# Side-chain swaps in a minibinder against an ASCH domain-containing protein

The target is an ASCH domain-containing protein from Bacillales.

Target sequence: MLHKMKLNERPFTDMKSGKKTIEVRLNDPKRQELSIGDRIEFRKLPELKEKIVVQVISLETFATFEAMYLAIPTQHFGDEGGSLSEMVEATYEIYSLSQEEKWGTLAIGVKLIKER

Starting minibinder sequence: MSFRERMAGLRFSDMSDEDYDELRAYYRENRAEVVRANPHVSPDVIDELVEDQDLAAFYGALELFLRPFIRGVLRREIQ

The two are predicted to dock like this:
Amino acid sequence: MLHKMKLNERPFTDMKSGKKTIEVRLNDPKRQELSIGDRIEFRKLPELKEKIVVQVISLETFATFEAMYLAIPTQHFGDEGGSLSEMVEATYEIYSLSQEEKWGTLAIGVKLIKER
Amino acid sequence: MSFRERMAGLRFSDMSDEDYDELRAYYRENRAEVVRANPHVSPDVIDELVEDQDLAAFYGALELFLRPFIRGVLRREIQ
């Protein structure tokens, strides 16, 4: 199955280069549709002109983003820079504590398929 | 505090579902001006991002297109 998602420029570039192998999302209903072996097309924000396709190689849920960042070596998230607490704070710029509590979090392991 | 004043400063992760709906409605009402302010981006792209249910995409639309536009309007109203 092919899923369509979007990434900001920095994580997109990191994923395209292979530096980023884990994408971080809420485990909301749309993410719960993912299965290992599925493909994701990521388009680069904001212009949506550039895209990459990856295969889902792992799906791991965590109660909180902090639990995820403690469990997975930080290099797999890309060149986000900073400490665990800075990564957690940056994540909460987008997601609320109540959303995290409602859905939990998902670490999506990916492998680039259509690198050219 | 006006809608624009509130949305110029309200942190995205503090927004309610109602705030998201109000921002989308605001975009629809002001689309022509927002599009004009962003000549290097296709109007269809802005439309897609504003209507995206994924929070990461909508956050991008807000911070790149809506918040700068709202702040620009407020600056002109203050003058």
């Amino acid at each position: 199955m092919l899923h369509k998602m979007k990434l900001n420029e920095r994580p997109f570039t990191d994923m395209k280069s292979g530096k980023k192998t884990i994408e971080v999302r809420l485990n909301d209903p749309k993410r719960q549709e993912l299965s290992i072996g599925d493909r994701i097309e990521f388009r680069k924000l904001p212009e949506l002109k550039e895209k990459i396709v990856v295969q889902v190689i792992s799906l791991e849920t965590f109660a909180t983003f902090e639990a995820m960042y403690l469990a997975i070596p930080t290099q797999h998230f890309g060149d986000e820079g900073g400490s665990l607490s800075e990564m957690v704070e940056a994540t909460y710029e987008i997601y609320s504590l109540s959303q995290e509590e409602k859905w939990g979090t998902l670490a999506i392991g990916v492998k680039l398929i259509k690198e050219r | 505090m006006s809608f624009r004043e509130r949305m110029a400063g309200l942190r995205f992760s503090d927004m309610s579902d109602e705030d998201y709906d109000e921002l989308r409605a605001y975009y629809r009402e002001n689309r022509a001006e927002v599009v004009r302010a962003n000549p290097h981006v296709s109007p269809d792209v802005i439309d897609e991002l504003v209507e995206d249910q994924d929070l990461a995409a909508f956050y991008g639309a807000l911070e790149l297109f809506l918040r700068p536009f709202i702040r620009g309007v407020l600056r002109r109203e203050i003058q």

All structures and binding effects described here are computed, and none has been measured.

## 1. Arg11 to Met

Swapping binder Arg11 to Met is predicted to destabilize the complex greatly, so the starting sequence remains the current lead. This loop arginine hydrogen-bonds to the backbone of target Tyr92. Methionine has no side-chain donor, which may matter, but the model cannot place this design reliably.

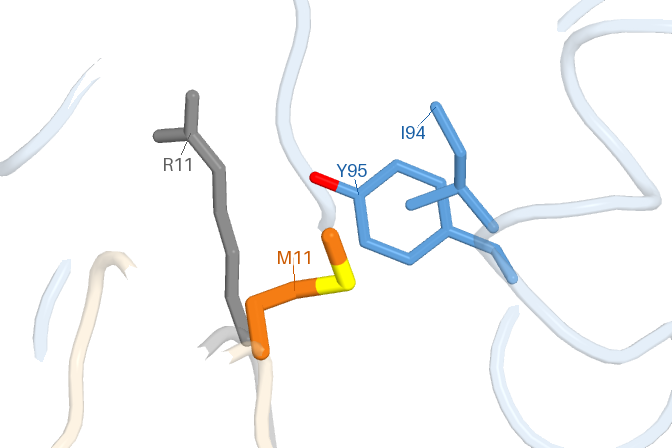
Arg11 to Met, with the old binder overlaid on the new pose, the old side chain gray, the new one orange, and target Ile94 and Tyr95 blue. The close-ups each come from a single predicted structure, whose polar contacts are dashed; a bond that most other predictions lack is treated as absent in the text.

## 2. Glu48 to Trp

With binder Glu48 changed to Trp in helix 3, predicted affinity decreases sharply. Glutamate forms salt bridges with target Lys6 and Arg43, which a neutral indole cannot replace. Lost charge pairing is a plausible cause, although the new pose is uncertain.

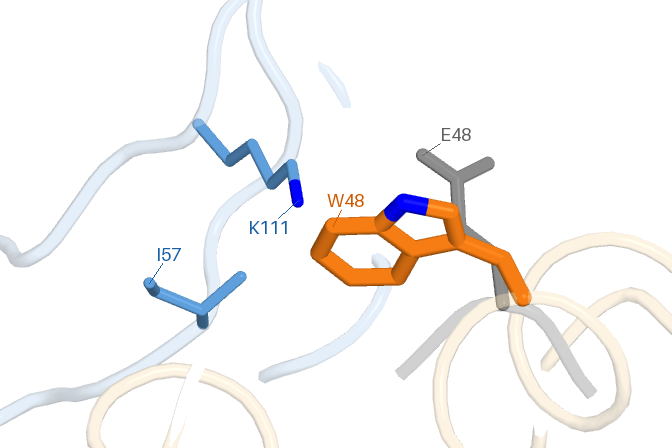
Glu48 to Trp, with the old binder overlaid on the new pose and target Ile57 and Lys111 drawn.

## 3. Phe12 to Pro

The loop swap Phe12 to Pro gives a poorer predicted binder. Phenylalanine rests against target Ile94, and proline keeps that contact while adding target Glu93. However, neighbouring binder Ser13 loses its hydrogen bond to target Tyr92, suggesting that proline reshapes the loop unfavorably despite new contacts nearby.

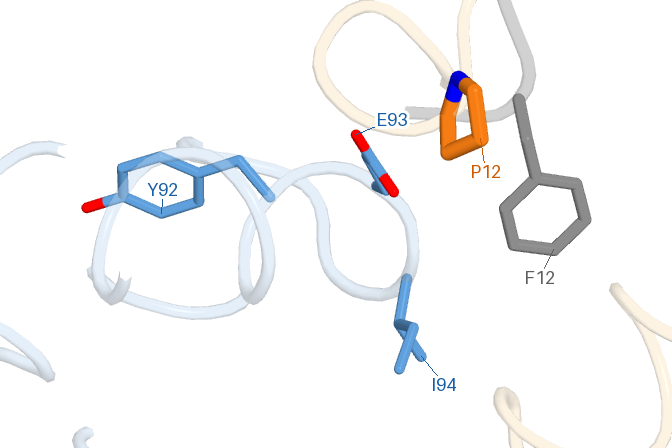
Phe12 to Pro beside target Tyr92, Glu93 and Ile94.

## 4. Val45 to Phe

Computed binding goes down steeply when binder Val45 becomes Phe. Valine, in helix 3, fits against target Glu47 and Leu48. An aromatic ring may be too large there, but no dependable pose is available to confirm crowding.

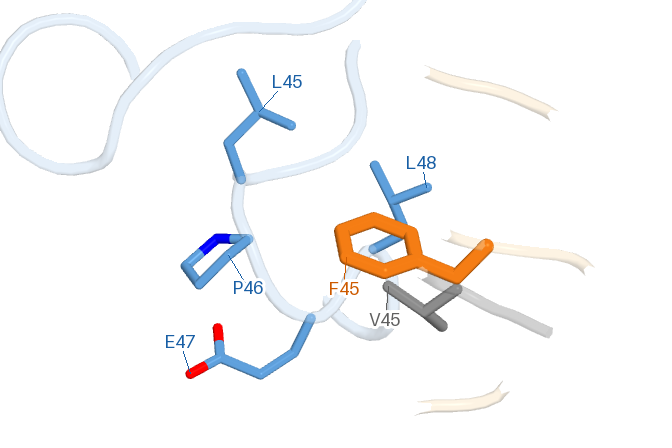
Val45 to Phe with target Leu45, Pro46, Glu47 and Leu48.

## 5. Ala56 to Tyr

Changing binder Ala56 to Tyr in helix 4 is predicted to stabilize the complex, and this design becomes the current lead. Alanine only grazes the target. Tyrosine reaches target Lys6, Leu7, Asn8, Arg25, Leu45 and Ile94, and hydrogen-bonds to the backbone and side chain of Asn8. It probably fills an underused space whose mixed lining suits a ring with a polar tip.

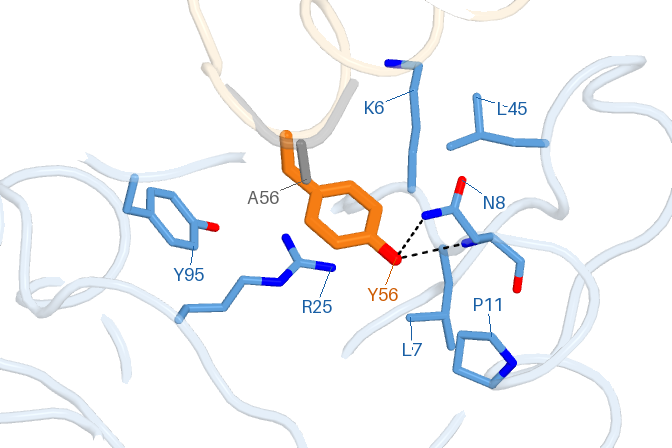
Ala56 to Tyr among target Lys6, Leu7, Asn8, Arg25 and Leu45.

## 6. Ser13 to Arg

The design carrying Ser13 to Arg is much less likely to bind, by the model. This loop serine hydrogen-bonds to the backbone of target Tyr92 and touches target Ser96. Arginine gains a salt bridge to target Glu89, but binder helix 3 loses some packing against target Lys6, Glu47 and Leu48. Accommodating the long side chain may therefore disturb distant contacts.

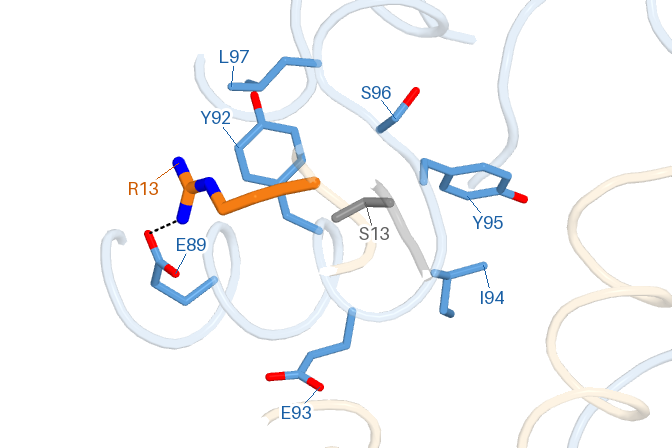
Ser13 to Arg with target Glu89 and Tyr92 through Leu97.

## 7. Ser13 to Trp

Swapping binder Ser13 to Trp causes a large decrease in predicted affinity. The model settles on no trustworthy arrangement, so the fate of serine's contacts is unknown. As with arginine, excess bulk is a reasonable inference.

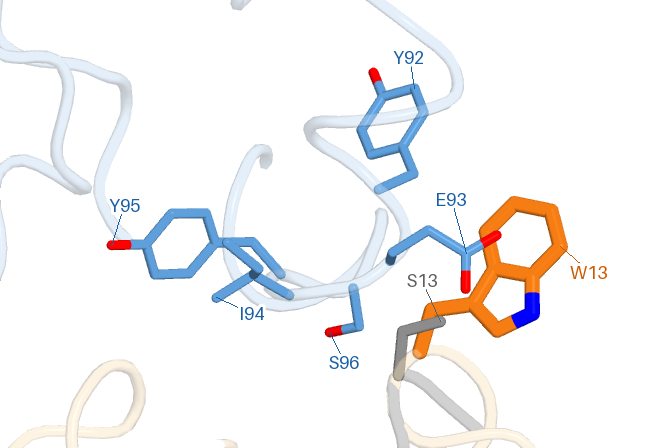
Ser13 to Trp with target Tyr92 through Ser96.

## 8. Val41 to Ser

The loop swap Val41 to Ser yields a far poorer predicted binder. Valine only brushes target Pro46 and Glu47, and the serine design cannot be placed with confidence. Such faint contacts do not explain so large an effect.

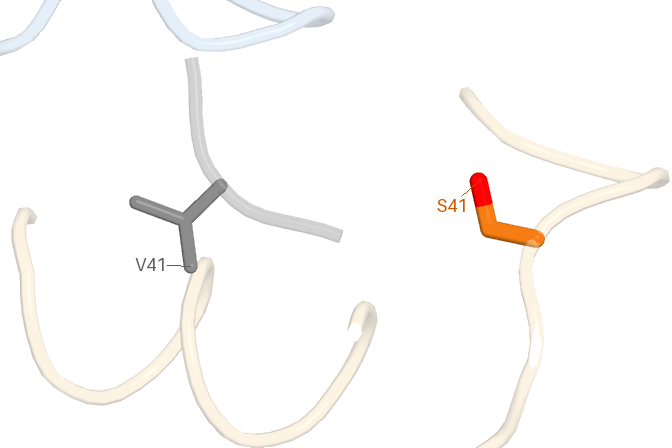
Val41 to Ser, with the old binder overlaid on the new pose and no target residue near enough to draw.

## 9. Ser13 to Val

When binder Ser13 becomes Val, computed binding is essentially unchanged, and the current lead keeps serine. Valine gives up the hydrogen bond to target Tyr92 but lies along target Glu93 through Ser96. Together with the arginine and tryptophan designs, this suggests that compactness matters more here than the hydroxyl.

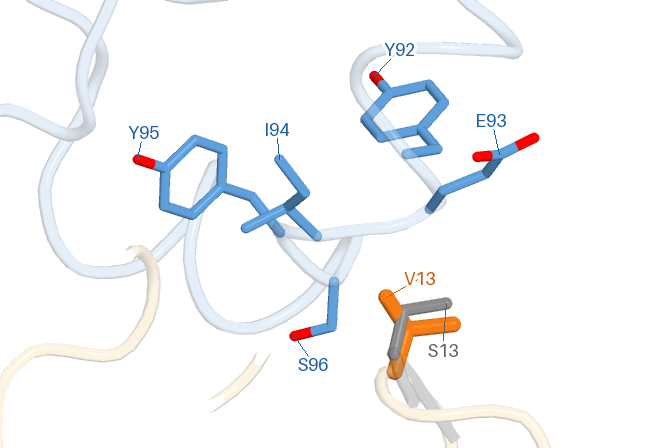
Ser13 to Val alongside target Tyr92 through Ser96.

## 10. Ala57 to Thr

With binder Ala57 changed to Thr in helix 4, predicted affinity increases, and the swap joins Tyr56 in the current lead. Threonine presses against target Lys6, which alanine scarcely reaches. Elsewhere, binder Ser13 gains a backbone hydrogen bond to target Glu93, while salt bridges to target Arg43 and Lys30 disappear. The closer fit apparently outweighs those losses.

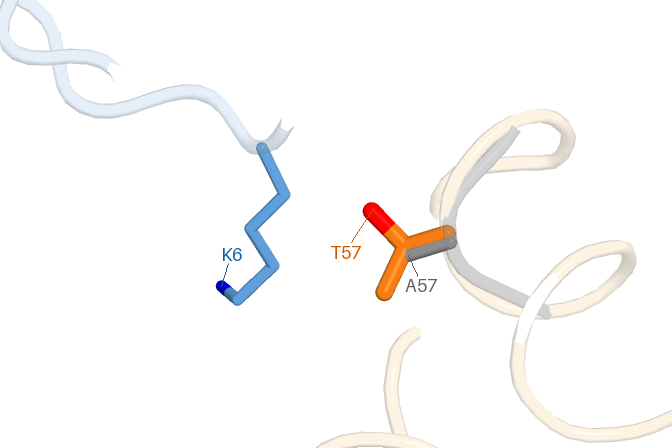
Ala57 to Thr next to target Lys6.

## 11. Asp54 to Ser

Swapping binder Asp54 to Ser is predicted to destabilize the complex. This loop aspartate forms a salt bridge with target Arg31 but also sits near the like charge of target Asp28. Serine removes both interactions and hardly reaches Arg31, so the attraction seems to be worth more than the repulsion costs.

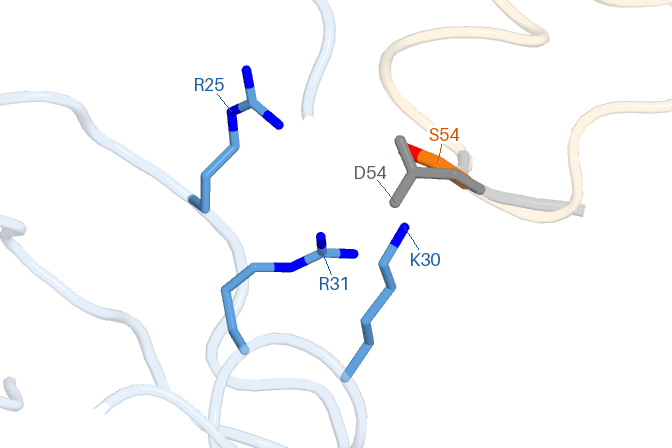
Asp54 to Ser with target Arg25, Lys30 and Arg31.

## 12. Phe65 to Leu

Changing Phe65 to Leu in helix 4 makes a better predicted binder, which becomes the current lead. Both side chains lie against target Pro46. With leucine, binder Leu64 also reaches target Leu45, and binder Arg11 meets target Glu93. The smaller hydrophobic residue may let the helix settle more snugly.

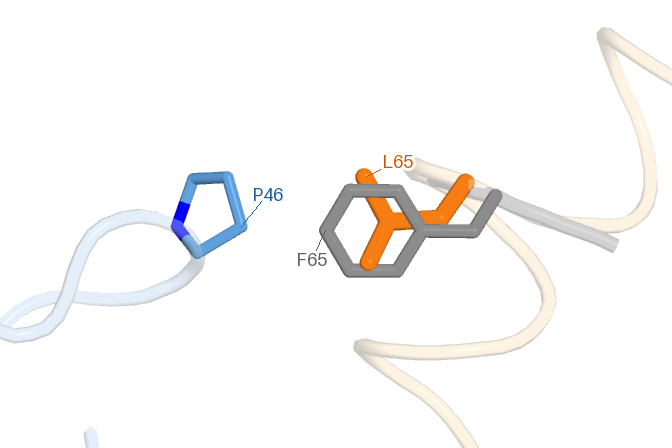
Phe65 to Leu beside target Pro46.

## 13. Gly60 to Leu

Predicted affinity holds about level when binder Gly60 becomes Leu in helix 4, and the swap is not kept. Leucine contacts target Asn8 and Leu45, which glycine only skims. However, binder Tyr56 loses its hydrogen bond to the Asn8 side chain, and binder Leu64 leaves target Leu45. The gains and losses appear to cancel.

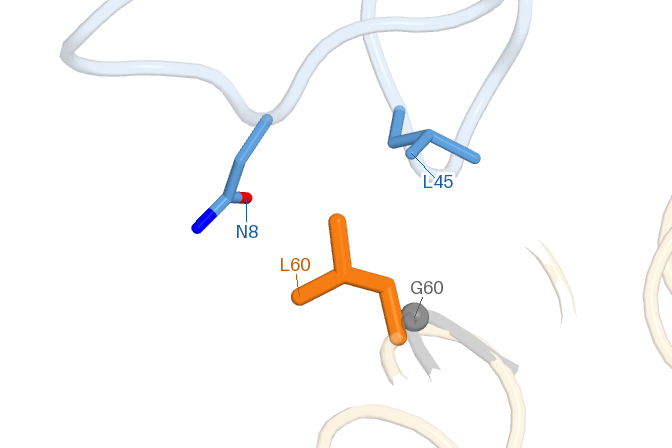
Gly60 to Leu with target Asn8 and Leu45.

## 14. Tyr59 to Ile

After binder Tyr59 is swapped to Ile, computed binding goes down. Tyrosine extends from helix 4 onto target Ile94, whereas the shorter isoleucine makes only marginal contact. Binder Phe12 also loses its hold on Ile94, so the ring may help seat the binder's loop as well.

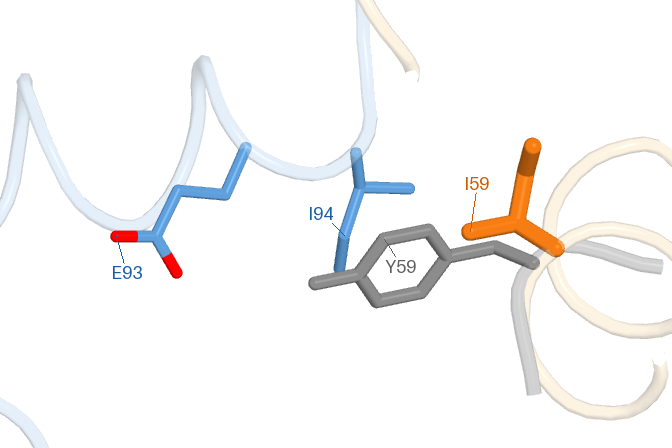
Tyr59 to Ile near target Glu93 and Ile94.

## 15. Tyr56 to Gln

By the model, Tyr56 to Gln leaves the binder less likely to bind. Glutamine hydrogen-bonds to target Arg25 and Tyr95 but gives up tyrosine's contacts with target Lys6, Leu7, Asn8, Leu45 and Ile94. New polar bonds seem insufficient to replace a ring that fills this space.

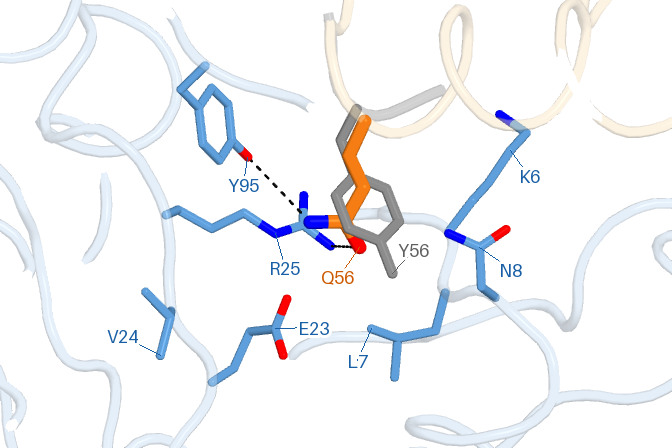
Tyr56 to Gln among target Lys6, Leu7, Asn8, Arg25 and Tyr95.

## 16. Leu55 to Pro

Changing binder Leu55 to Pro is predicted to destabilize the complex severely. Leucine lies against target Tyr95 and Gln99, while proline meets target Leu26, Asp28 and Tyr95 in a shifted pose. Binder Arg11, Phe12 and Ser13 all lose contacts. Proline's rigid ring may alter how helix 4 sits and draw that loop away.

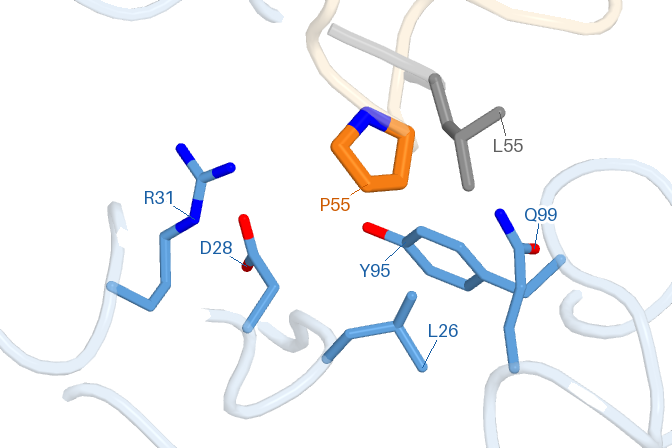
Leu55 to Pro with target Leu26, Asp28, Arg31, Tyr95 and Gln99.

## What the predictions favor

The best design combines Ala56 to Tyr, Ala57 to Thr and Phe65 to Leu. It is a far better predicted binder than the starting sequence, and its interface is modelled with confidence.

Final sequence: MSFRERMAGLRFSDMSDEDYDELRAYYRENRAEVVRANPHVSPDVIDELVEDQDLYTFYGALELLLRPFIRGVLRREIQ

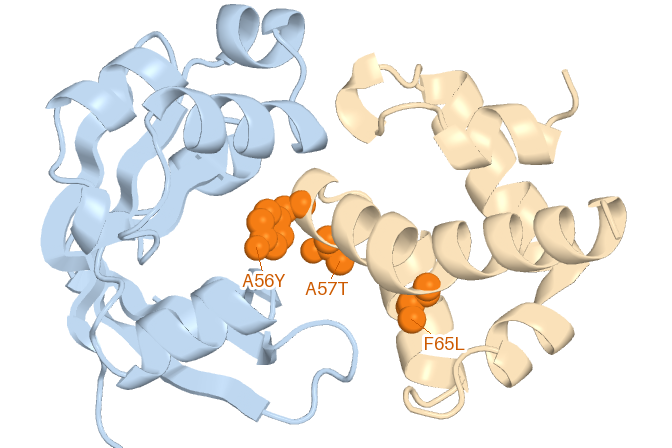
The whole final complex, with the target pale blue, the binder pale orange, and the swapped side chains Tyr56, Thr57 and Leu65 as orange spheres.

The predictions favor an interface built around binder helix 4. Position 56 suits a tyrosine that spans the space between target Lys6, Arg25, Leu45 and Ile94 and bonds to target Asn8. Around it, the preferred binder residues are Leu55 against target Tyr95, Thr57 against target Lys6, Tyr59 against target Ile94, and Leu65 against target Pro46.

The target's basic residues are best matched by acidic partners: binder Glu48 and the untested Asp52 pair with target Lys6, and binder Asp54 pairs with target Arg31. The target segment from Tyr92 to Ser96 favors a binder loop with Arg11, Phe12 and a compact serine or valine at position 13. Beside the target loop from Pro46 to Leu48, the model prefers to keep valine at binder positions 41 and 45.

In the binder, the predictions disfavor bulk at positions 13 and 45, proline at 12 and 55, loss of charge at 11, 48 and 54, and loss of the aromatic ring at 56 and 59. They also suggest judging each added contact against those it displaces elsewhere.